# Mutating a minibinder against a RelE/ParE family toxin

The target is a type II toxin-antitoxin system RelE/ParE family toxin from a Chloroflexota bacterium, possibly a single domain of it.

Target sequence: MKPLIRFRVEARLDIQEAYDWYEERLQGIGDRFLAAVDQCIDRVAANPSGFPTVYADVRRALLQRFPYSVLYRVEGDFITVLGCFHGRRDPRTSEERR

Starting binder, 74 residues: EEISSQEFRFFLLLLMSDNLEKRLEKSGDSDDFSLELVRAMKEAMEKAAESGEDSEYAELLYNKFREVIYKMIQ

Modelled complex:
């Protein structure tokens, strides 16, 4: 049975914020960041249990080449992407993400 | 609130295509066909994202436009 993926609106906002930050530094880097996010989501979908838990039932998948992580939870038949955080941010300080 | 995987993926491509459109407009040596193509792709993706339905058509559109956009931003 293939799980369905859905995204919290906050995760889209996280990605928009990071994209804008990278584009301010150099036009085009943000596009590569988005491609890395896309690839990370593919990896999570292919193996939802394959990434370590970091707090409670929240798992973290690292992006390739960027210091960001996708945080997600497996909820029955669904995968819910909770956010996309810079690697130095403590996941526990973001526990309001559900 | 949550958004679907299809909406999210079109969101990513729309950001890339917006950036591509801006570059083509500023270059001054623009290929009018390329600019028209980017604008047409954006319109189609916006319509597909608004439907909210996972469909075979939307998946084909996403895969084709992803290929084109990635080549153009290279």
């Amino acid at each position: 049975m293939k799980p369905l993926i859905r995204f919290r609106v906050e995760a889209r906002l996280d990605i928009q914020e990071a994209y804008d930050w990278y584009e301010e530094r150099l036009q085009g880097i943000g596009d590569r960041f988005l491609a890395a996010v896309d690839q990370c989501i593919d990896r999570v979908a292919a193996n939802p249990s394959g990434f370590p838990t970091v707090y409670a039932d929240v798992r973290r998948a690292l992006l390739q080449r960027f210091p960001y992580s996708v945080l997600y939870r497996v909820e029955g038949d669904f995968i819910t992407v909770l956010g996309c955080f810079h690697g130095r941010r403590d996941p526990r300080t973001s526990e309001e993400r559900r | 609130e949550e958004i679907s995987s299809q909406e999210f993926r079109f969101f990513l491509l729309l950001l890339m295509s917006d950036n591509l459109e801006k570059r083509l407009e500023k270059s001054g040596d623009s290929d009018d066909f390329s600019l028209e193509l980017v604008r047409a792709m954006k319109e189609a993706m916006e319509k597909a994202a608004e439907s909210g339905e996972d469909s075979e058509y939307a998946e084909l559109l996403y895969n084709k436009f992803r290929e084109v956009i990635y080549k153009m931003i290279q």

The site spans a target strand (I5 to R8), a helix running from V9 to E23, a loop holding Q27, and a further helix bearing D31, L34, A35, D38 and D42. The binder pairs its short N-terminal strand with the target's strand and lays its first and third helices against the helical surface.

All structures and binding effects here are computed estimates that await experimental confirmation. Each round mutates the working design, meaning the best binder so far.

## The N-terminal strand and the helix faces

Round 1 is I3A+L12V+I73L. Benchmarked against the working design, here the starting binder, it ranks far lower for predicted binding. Binder I3 normally hydrogen-bonds to target F7 through the backbone and packs against F7 and R12, while binder L12 and I73 rest on target D38 and D31. The variant has no reliable pose. Shrinking two side chains and reshaping a third may loosen the fit, but their effects cannot be separated.

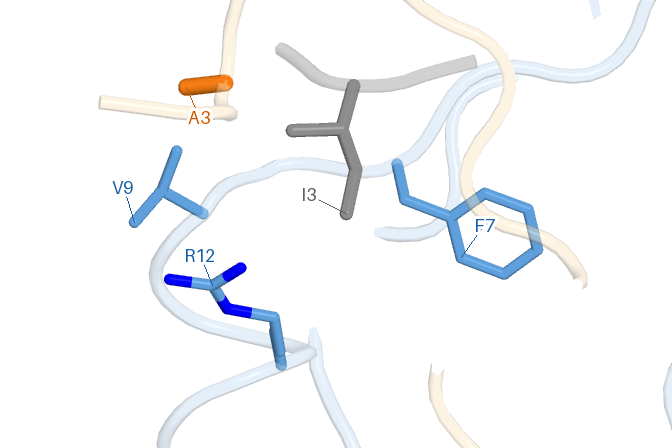
I3A near target F7, V9 and R12, laid onto the earlier pose, with the old side chain gray, the new one orange and target residues blue. In every panel, a dashed line is a polar contact in that particular model; a bond that most other predictions lack is treated as absent in the text.

Round 2 tries M16Y. Assuming the binder acquires it, the complex is expected to be far less stable. The flexible methionine in the first helix lies against target D31 and L34, whereas tyrosine yields no trustworthy placement. A rigid ring is probably too bulky for this spot.

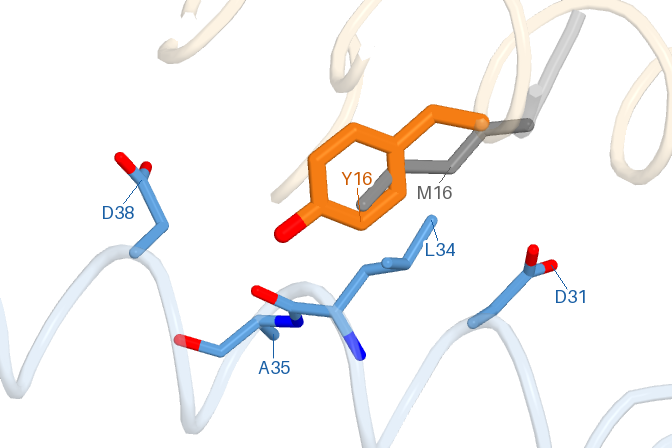
M16Y with target D31, L34, A35 and D38.

Round 3 combines I3W+M16H+Y70W. In terms of predicted binding, these make the binder far inferior to the working design. Large or rigid rings replace the side chains facing target F7 and R12, D31 and L34, and A35, respectively, and the pose becomes uncertain. Crowding is plausible, though no single mutation can be blamed.

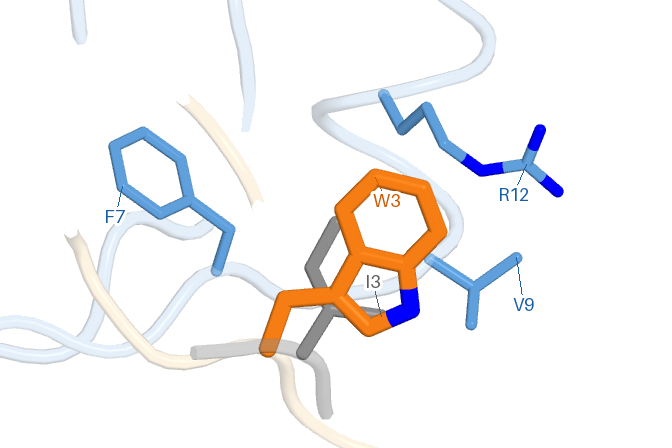
I3W with target F7, V9 and R12.

## The rim beside target Q27

Round 4 is R23V. With it in place, the binder appears to roughly match the working design in modelled binding. Valine packs against target Q27 just as the first helix's arginine does, suggesting that this contact needs neither length nor positive charge. The mutation is not kept.

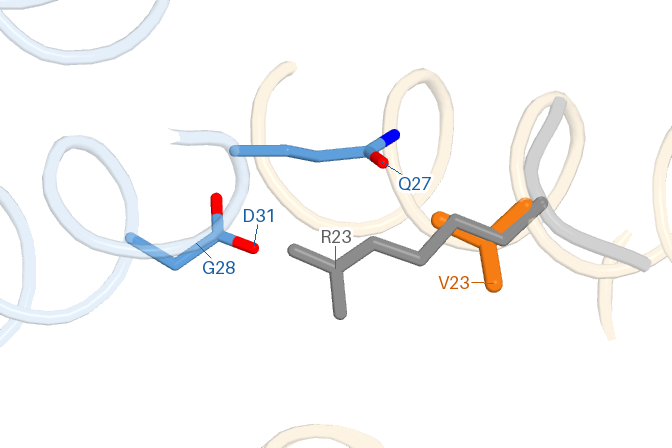
R23V with target Q27, G28 and D31.

Round 5 tests R23E. Predicted verdict: about neutral. Glutamate only grazes target Q27, while binder N19 picks up packing there and binder F11 reaches target Q16. Tolerance of a charge reversal suggests that position 23 contributes little, and arginine stays.

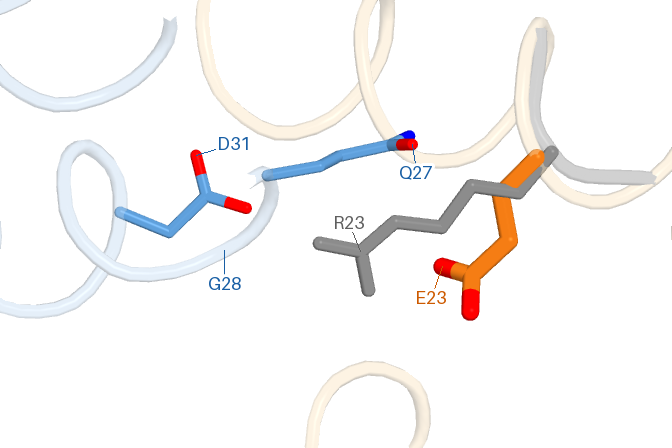
R23E with target Q27, G28 and D31.

## Around the first helix

Round 6 is E1Y+S4F+R66G. Compared with the working design, it ranks far lower for predicted binding. Binder E1 makes a backbone hydrogen bond to target V9, S4 only brushes target I5 and F7, and R66 forms a salt bridge with target D38. No dependable pose survives. Glycine removes that bridge and tends to weaken helices, but the two new aromatic residues could also be responsible.

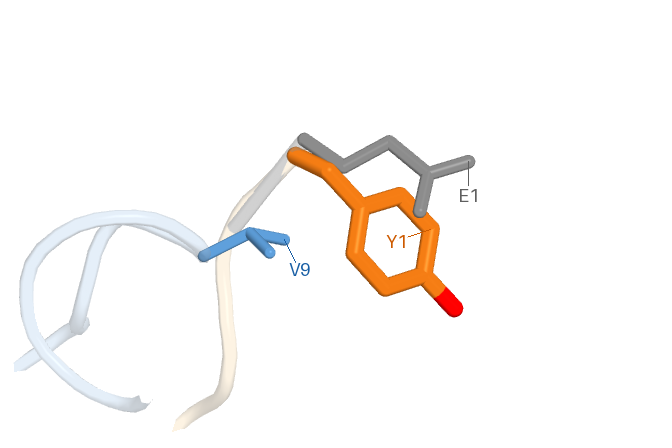
E1Y with target V9.

Round 7 introduces L15V. With this mutation, the complex is predicted to be far less stable. Valine still contacts target Y19 and L34, as leucine does, so the local contacts do not explain the drop. Farther away, binder E2 and I3 lose packing on target F7, and I3 also leaves target R12. Binder F8, L12 and E59 gain contacts with target R12, L34 and K2, respectively, so the binder may be settling differently.

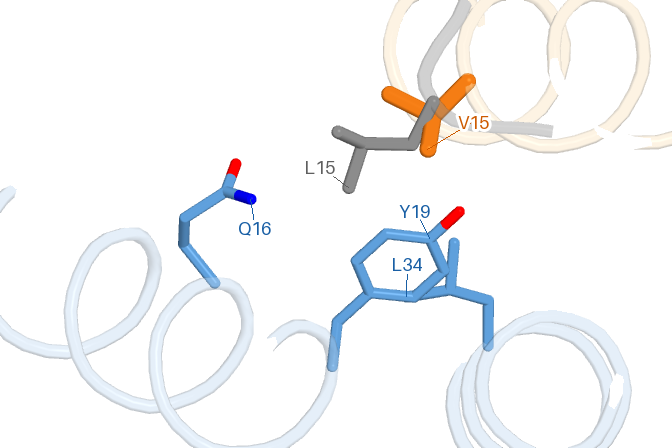
L15V with target Q16, Y19 and L34.

Round 8 combines S5Y+F8M+M16R. For binding the target, these are expected to make the binder inferior to the working design. Tyrosine 5 keeps serine's packing on target I5, adds a backbone hydrogen bond there, reaches F7 and I41, and hydrogen-bonds to D42. Methionine 8 retains target F7 and I15 and adds R12. Arginine 16 still touches target D31 and L34, while binder L12 loses target D38. A charge beside the nonpolar L34 may be costly, though this is not isolated. More contacts need not mean a better prediction.

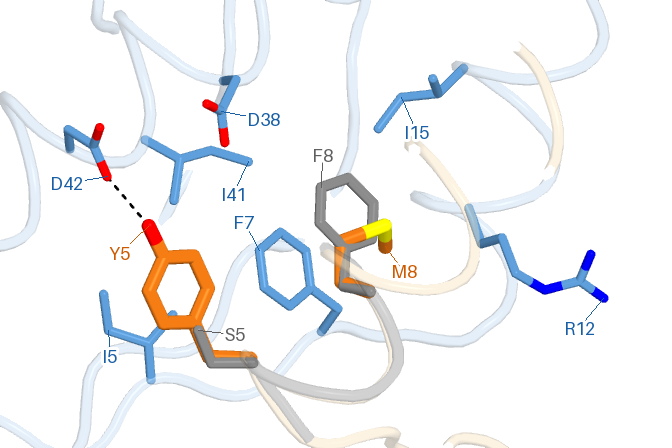
S5Y and F8M with target I5, F7, R12, I15, D38, I41 and D42.

Round 9 is R23L. Carrying it, the binder appears to equal the working design in predicted binding, or nearly so. Leucine preserves the packing on target Q27, binder K26 gains a hydrogen bond to that residue, and binder F11 touches target Q16. Position 23 again looks permissive, and the mutation is left out.

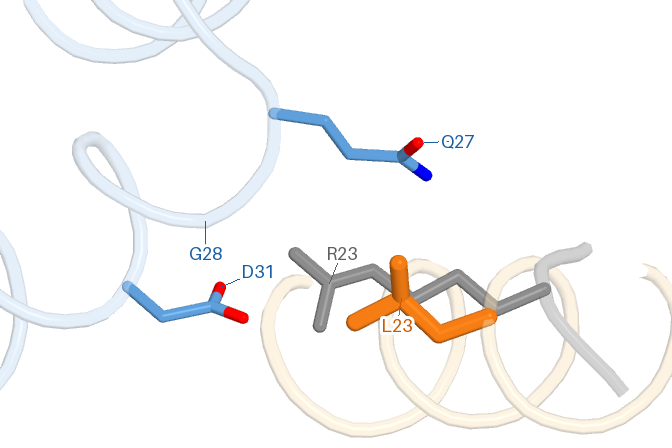
R23L with target Q27, G28 and D31.

Round 10 tests F8Y. Predicted verdict: a loss. Phenylalanine sits against the nonpolar target residues F7 and I15, whereas tyrosine leaves I15 and contacts R6 and F7. Binder E1 loses its backbone bond to target V9 and binder E2 its packing on F7, although binder E59 gains a salt bridge with target K2. The added hydroxyl probably fits this greasy patch poorly and disturbs the neighbouring strand.

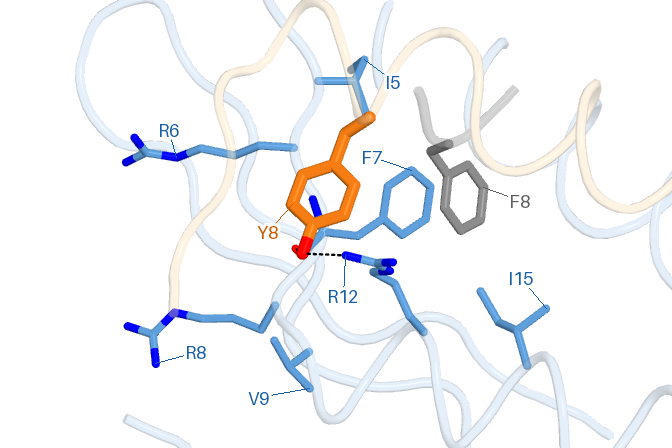
F8Y with target I5, R6, F7, R8, V9, R12 and I15.

Round 11 is M16I. Benchmarked against the working design, it ranks higher for predicted binding. Isoleucine touches the same target residues as methionine, D31 and L34, so any benefit presumably lies in the quality of the fit. A compact, less flexible hydrophobic side chain may suit this spot better than methionine or the tyrosine, histidine and arginine tried earlier. M16I joins the working design.

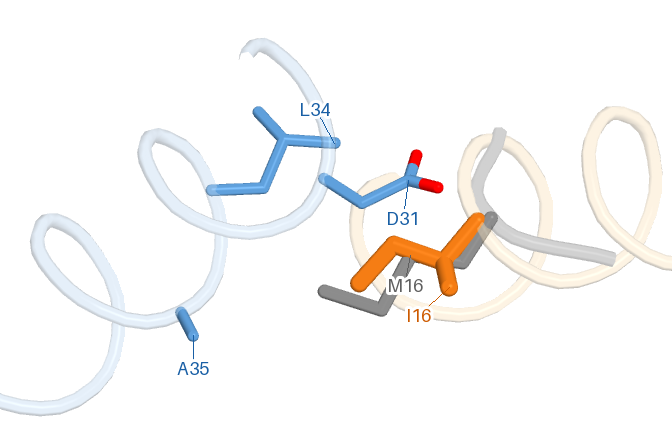
M16I with target D31, L34 and A35.

## Salt bridges and hydrogen bonds

Round 12 combines E2K+E59M+R66E. Should the binder acquire these, the modelled complex becomes far less stable. In the working design, binder E2 pairs with target R6 and packs on R6 and R8, binder E59 pairs with target K2, and binder R66 bridges to target D38 and D42. The variant cannot be placed with confidence. Two charge reversals and a neutralization likely trade attraction for repulsion, with each one's share unknown.

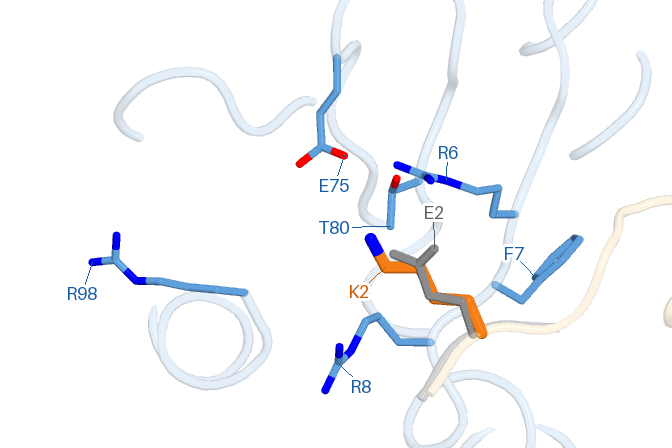
E2K with target R6, F7, R8, E75, T80 and R98.

Round 13 tries N19Y. In terms of predicted binding, it leaves the binder far inferior to the working design. The first helix's asparagine hydrogen-bonds to target E23, Q27 and D31, and tyrosine gives no credible pose. A small amide can donate and accept hydrogen bonds in tight quarters, which a large ring probably cannot reproduce.

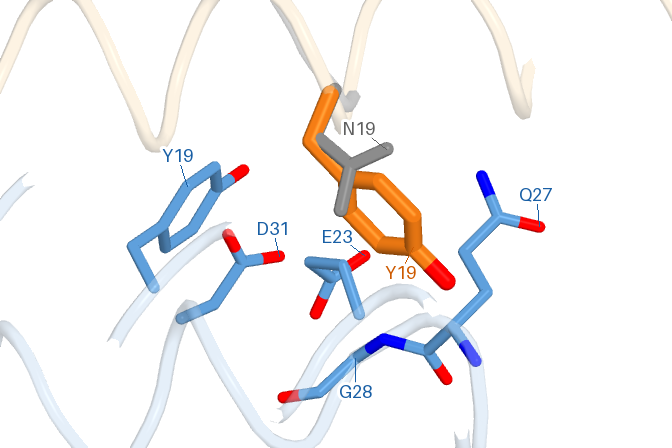
N19Y laid onto the earlier pose, with target Y19, E23, Q27, G28 and D31.

Round 14 is E1Q. With it in place, the binder appears to roughly match the working design in computed binding. The hydrogen bond to target V9 persists. Because it runs between backbones, the side chain's charge presumably matters little. E1 is retained.

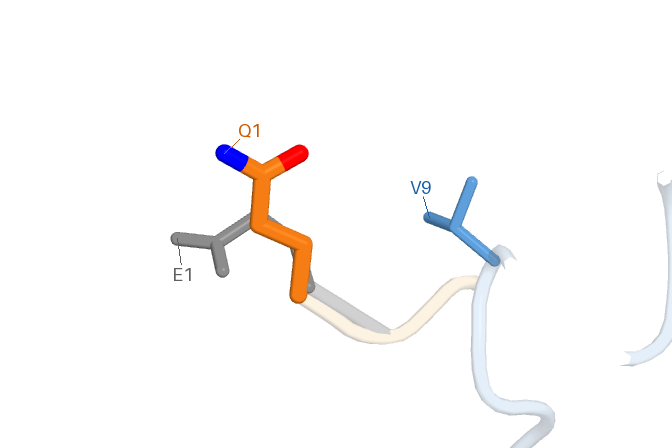
E1Q with target V9.

## The helix faces and their margins

Round 15 tests Y70F. Predicted verdict: a gain. In the working design, this third-helix tyrosine packs on target A35 and hydrogen-bonds to target D38. Phenylalanine gives up the bond and packs against both. Since D38 also has binder R66 as a partner, the hydroxyl may not repay the cost of shedding its water. Y70F is carried forward alongside M16I.

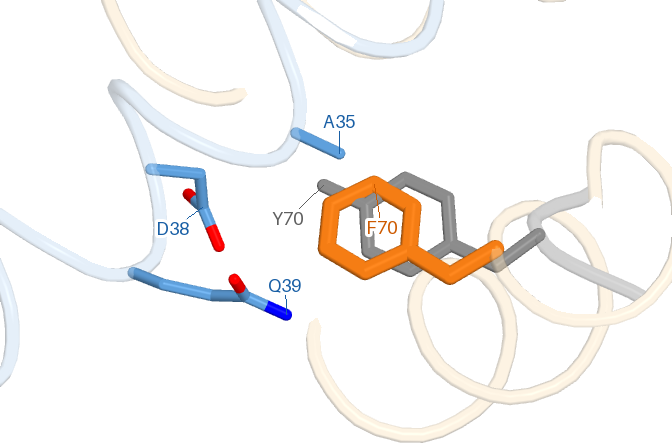
Y70F with target A35, D38 and Q39.

Round 16 is E7N+F11S+N19F. Set against the working design, it ranks far lower for predicted binding. Binder E7 scarcely reaches target R12, F11 packs against it, and N19 bonds to target E23, Q27 and D31. The variant has no convincing pose. Phenylalanine cannot make those bonds, which agrees with round 13, but losing the ring at position 11 may also contribute.

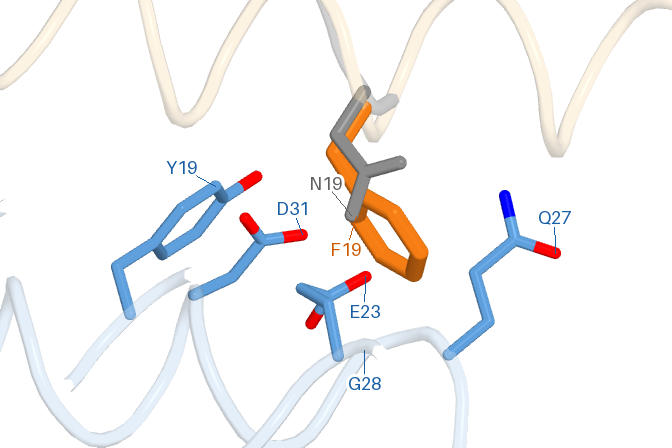
N19F laid onto the earlier pose, with target Y19, E23, Q27, G28 and D31.

Round 17 introduces L12I. Assuming this swap, the complex is expected to be about as stable as before. Isoleucine keeps leucine's contact with target D38 and adds L34. Binder R9 gains a hydrogen bond to the backbone of target D38, while binder F8 loses target R12. These small shifts may cancel, and L12 stays.

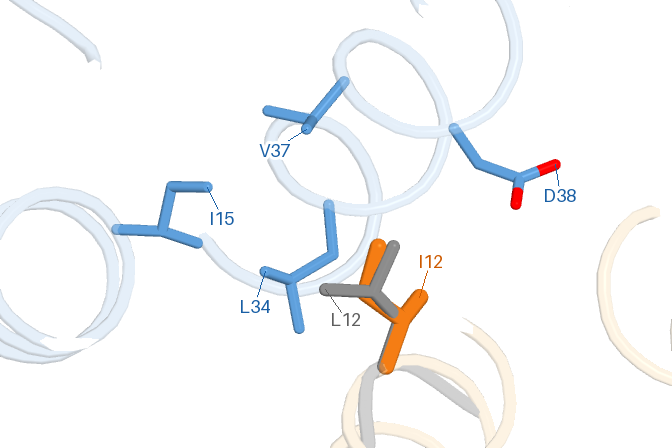
L12I with target I15, L34, V37 and D38.

Round 18 is S5A. In predicted binding, it puts the binder roughly on par with the working design. Both residues pack on target I5 and hydrogen-bond to it through the backbone, so the serine hydroxyl seems dispensable. The mutation is not adopted.

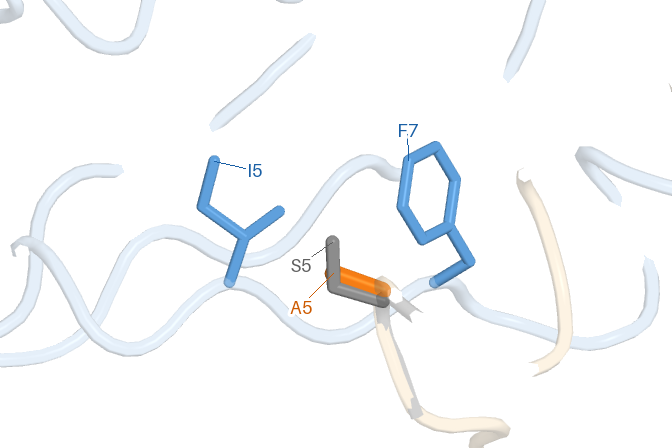
S5A with target I5 and F7.

Round 19 combines F8M+L15T+D31N. With these in place, the binder is predicted to outbind the working design. Methionine 8 keeps target F7, R12 and I15 but gives up V37. Threonine 15 keeps target Y19 and L34 but gives up Q16. Binder position 31, in a loop, has no persistent target contact before or after. Binder I3 shifts its packing from target F7 to V9, and binder R9 gains a hydrogen bond to the backbone of target D38.

The contacts do not clearly explain the gain, and no mutation can take sole credit. F8M also appears in the weaker prediction of round 8, and threonine is close in shape to the valine of round 7, so context probably matters. All three mutations are kept.

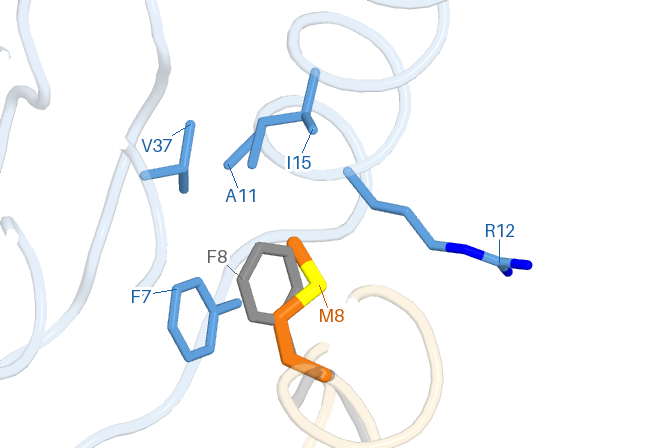
F8M with target F7, A11, R12, I15 and V37.

## The whole interface

The best design overall carries F8M+L15T+M16I+D31N+Y70F. It ranks far above the starting binder for predicted binding, and its interface is modelled with confidence.

Final sequence: EEISSQEMRFFLLLTISDNLEKRLEKSGDSNDFSLELVRAMKEAMEKAAESGEDSEYAELLYNKFREVIFKMIQ

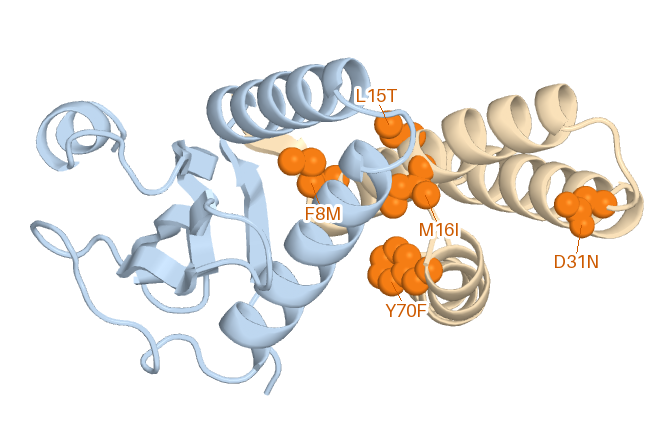
The final complex, with the target pale blue, the binder pale orange and the side chains that differ from the start as orange spheres.

The predictions favor a binder that holds the target's I5, F7 and V9 through backbone hydrogen bonds from positions 5, 3 and 1. Behind that strand, they favor nonpolar side chains: methionine or phenylalanine at 8 against target F7 and I15, leucine or isoleucine at 12, isoleucine at 16 against target L34, and phenylalanine at 70 against target A35 and D38. Position 15, facing target Y19 and L34, takes leucine, or threonine together with F8M and D31N.

For the polar contacts, the predictions favor a small asparagine at 19 among target E23, Q27 and D31. They also favor keeping complementary charges, with binder E2 and E59 opposite target R6 and K2, and binder R9 and R66 opposite target D38 and D42, although none of these is tested alone. Position 23 accepts varied side chains, and positions 1 and 5 accept conservative swaps.

The choices to avoid, by the same predictions, are aromatic rings at 16 or 19, tyrosine at 8, valine at 15 as a lone change, and breaking several salt bridges together.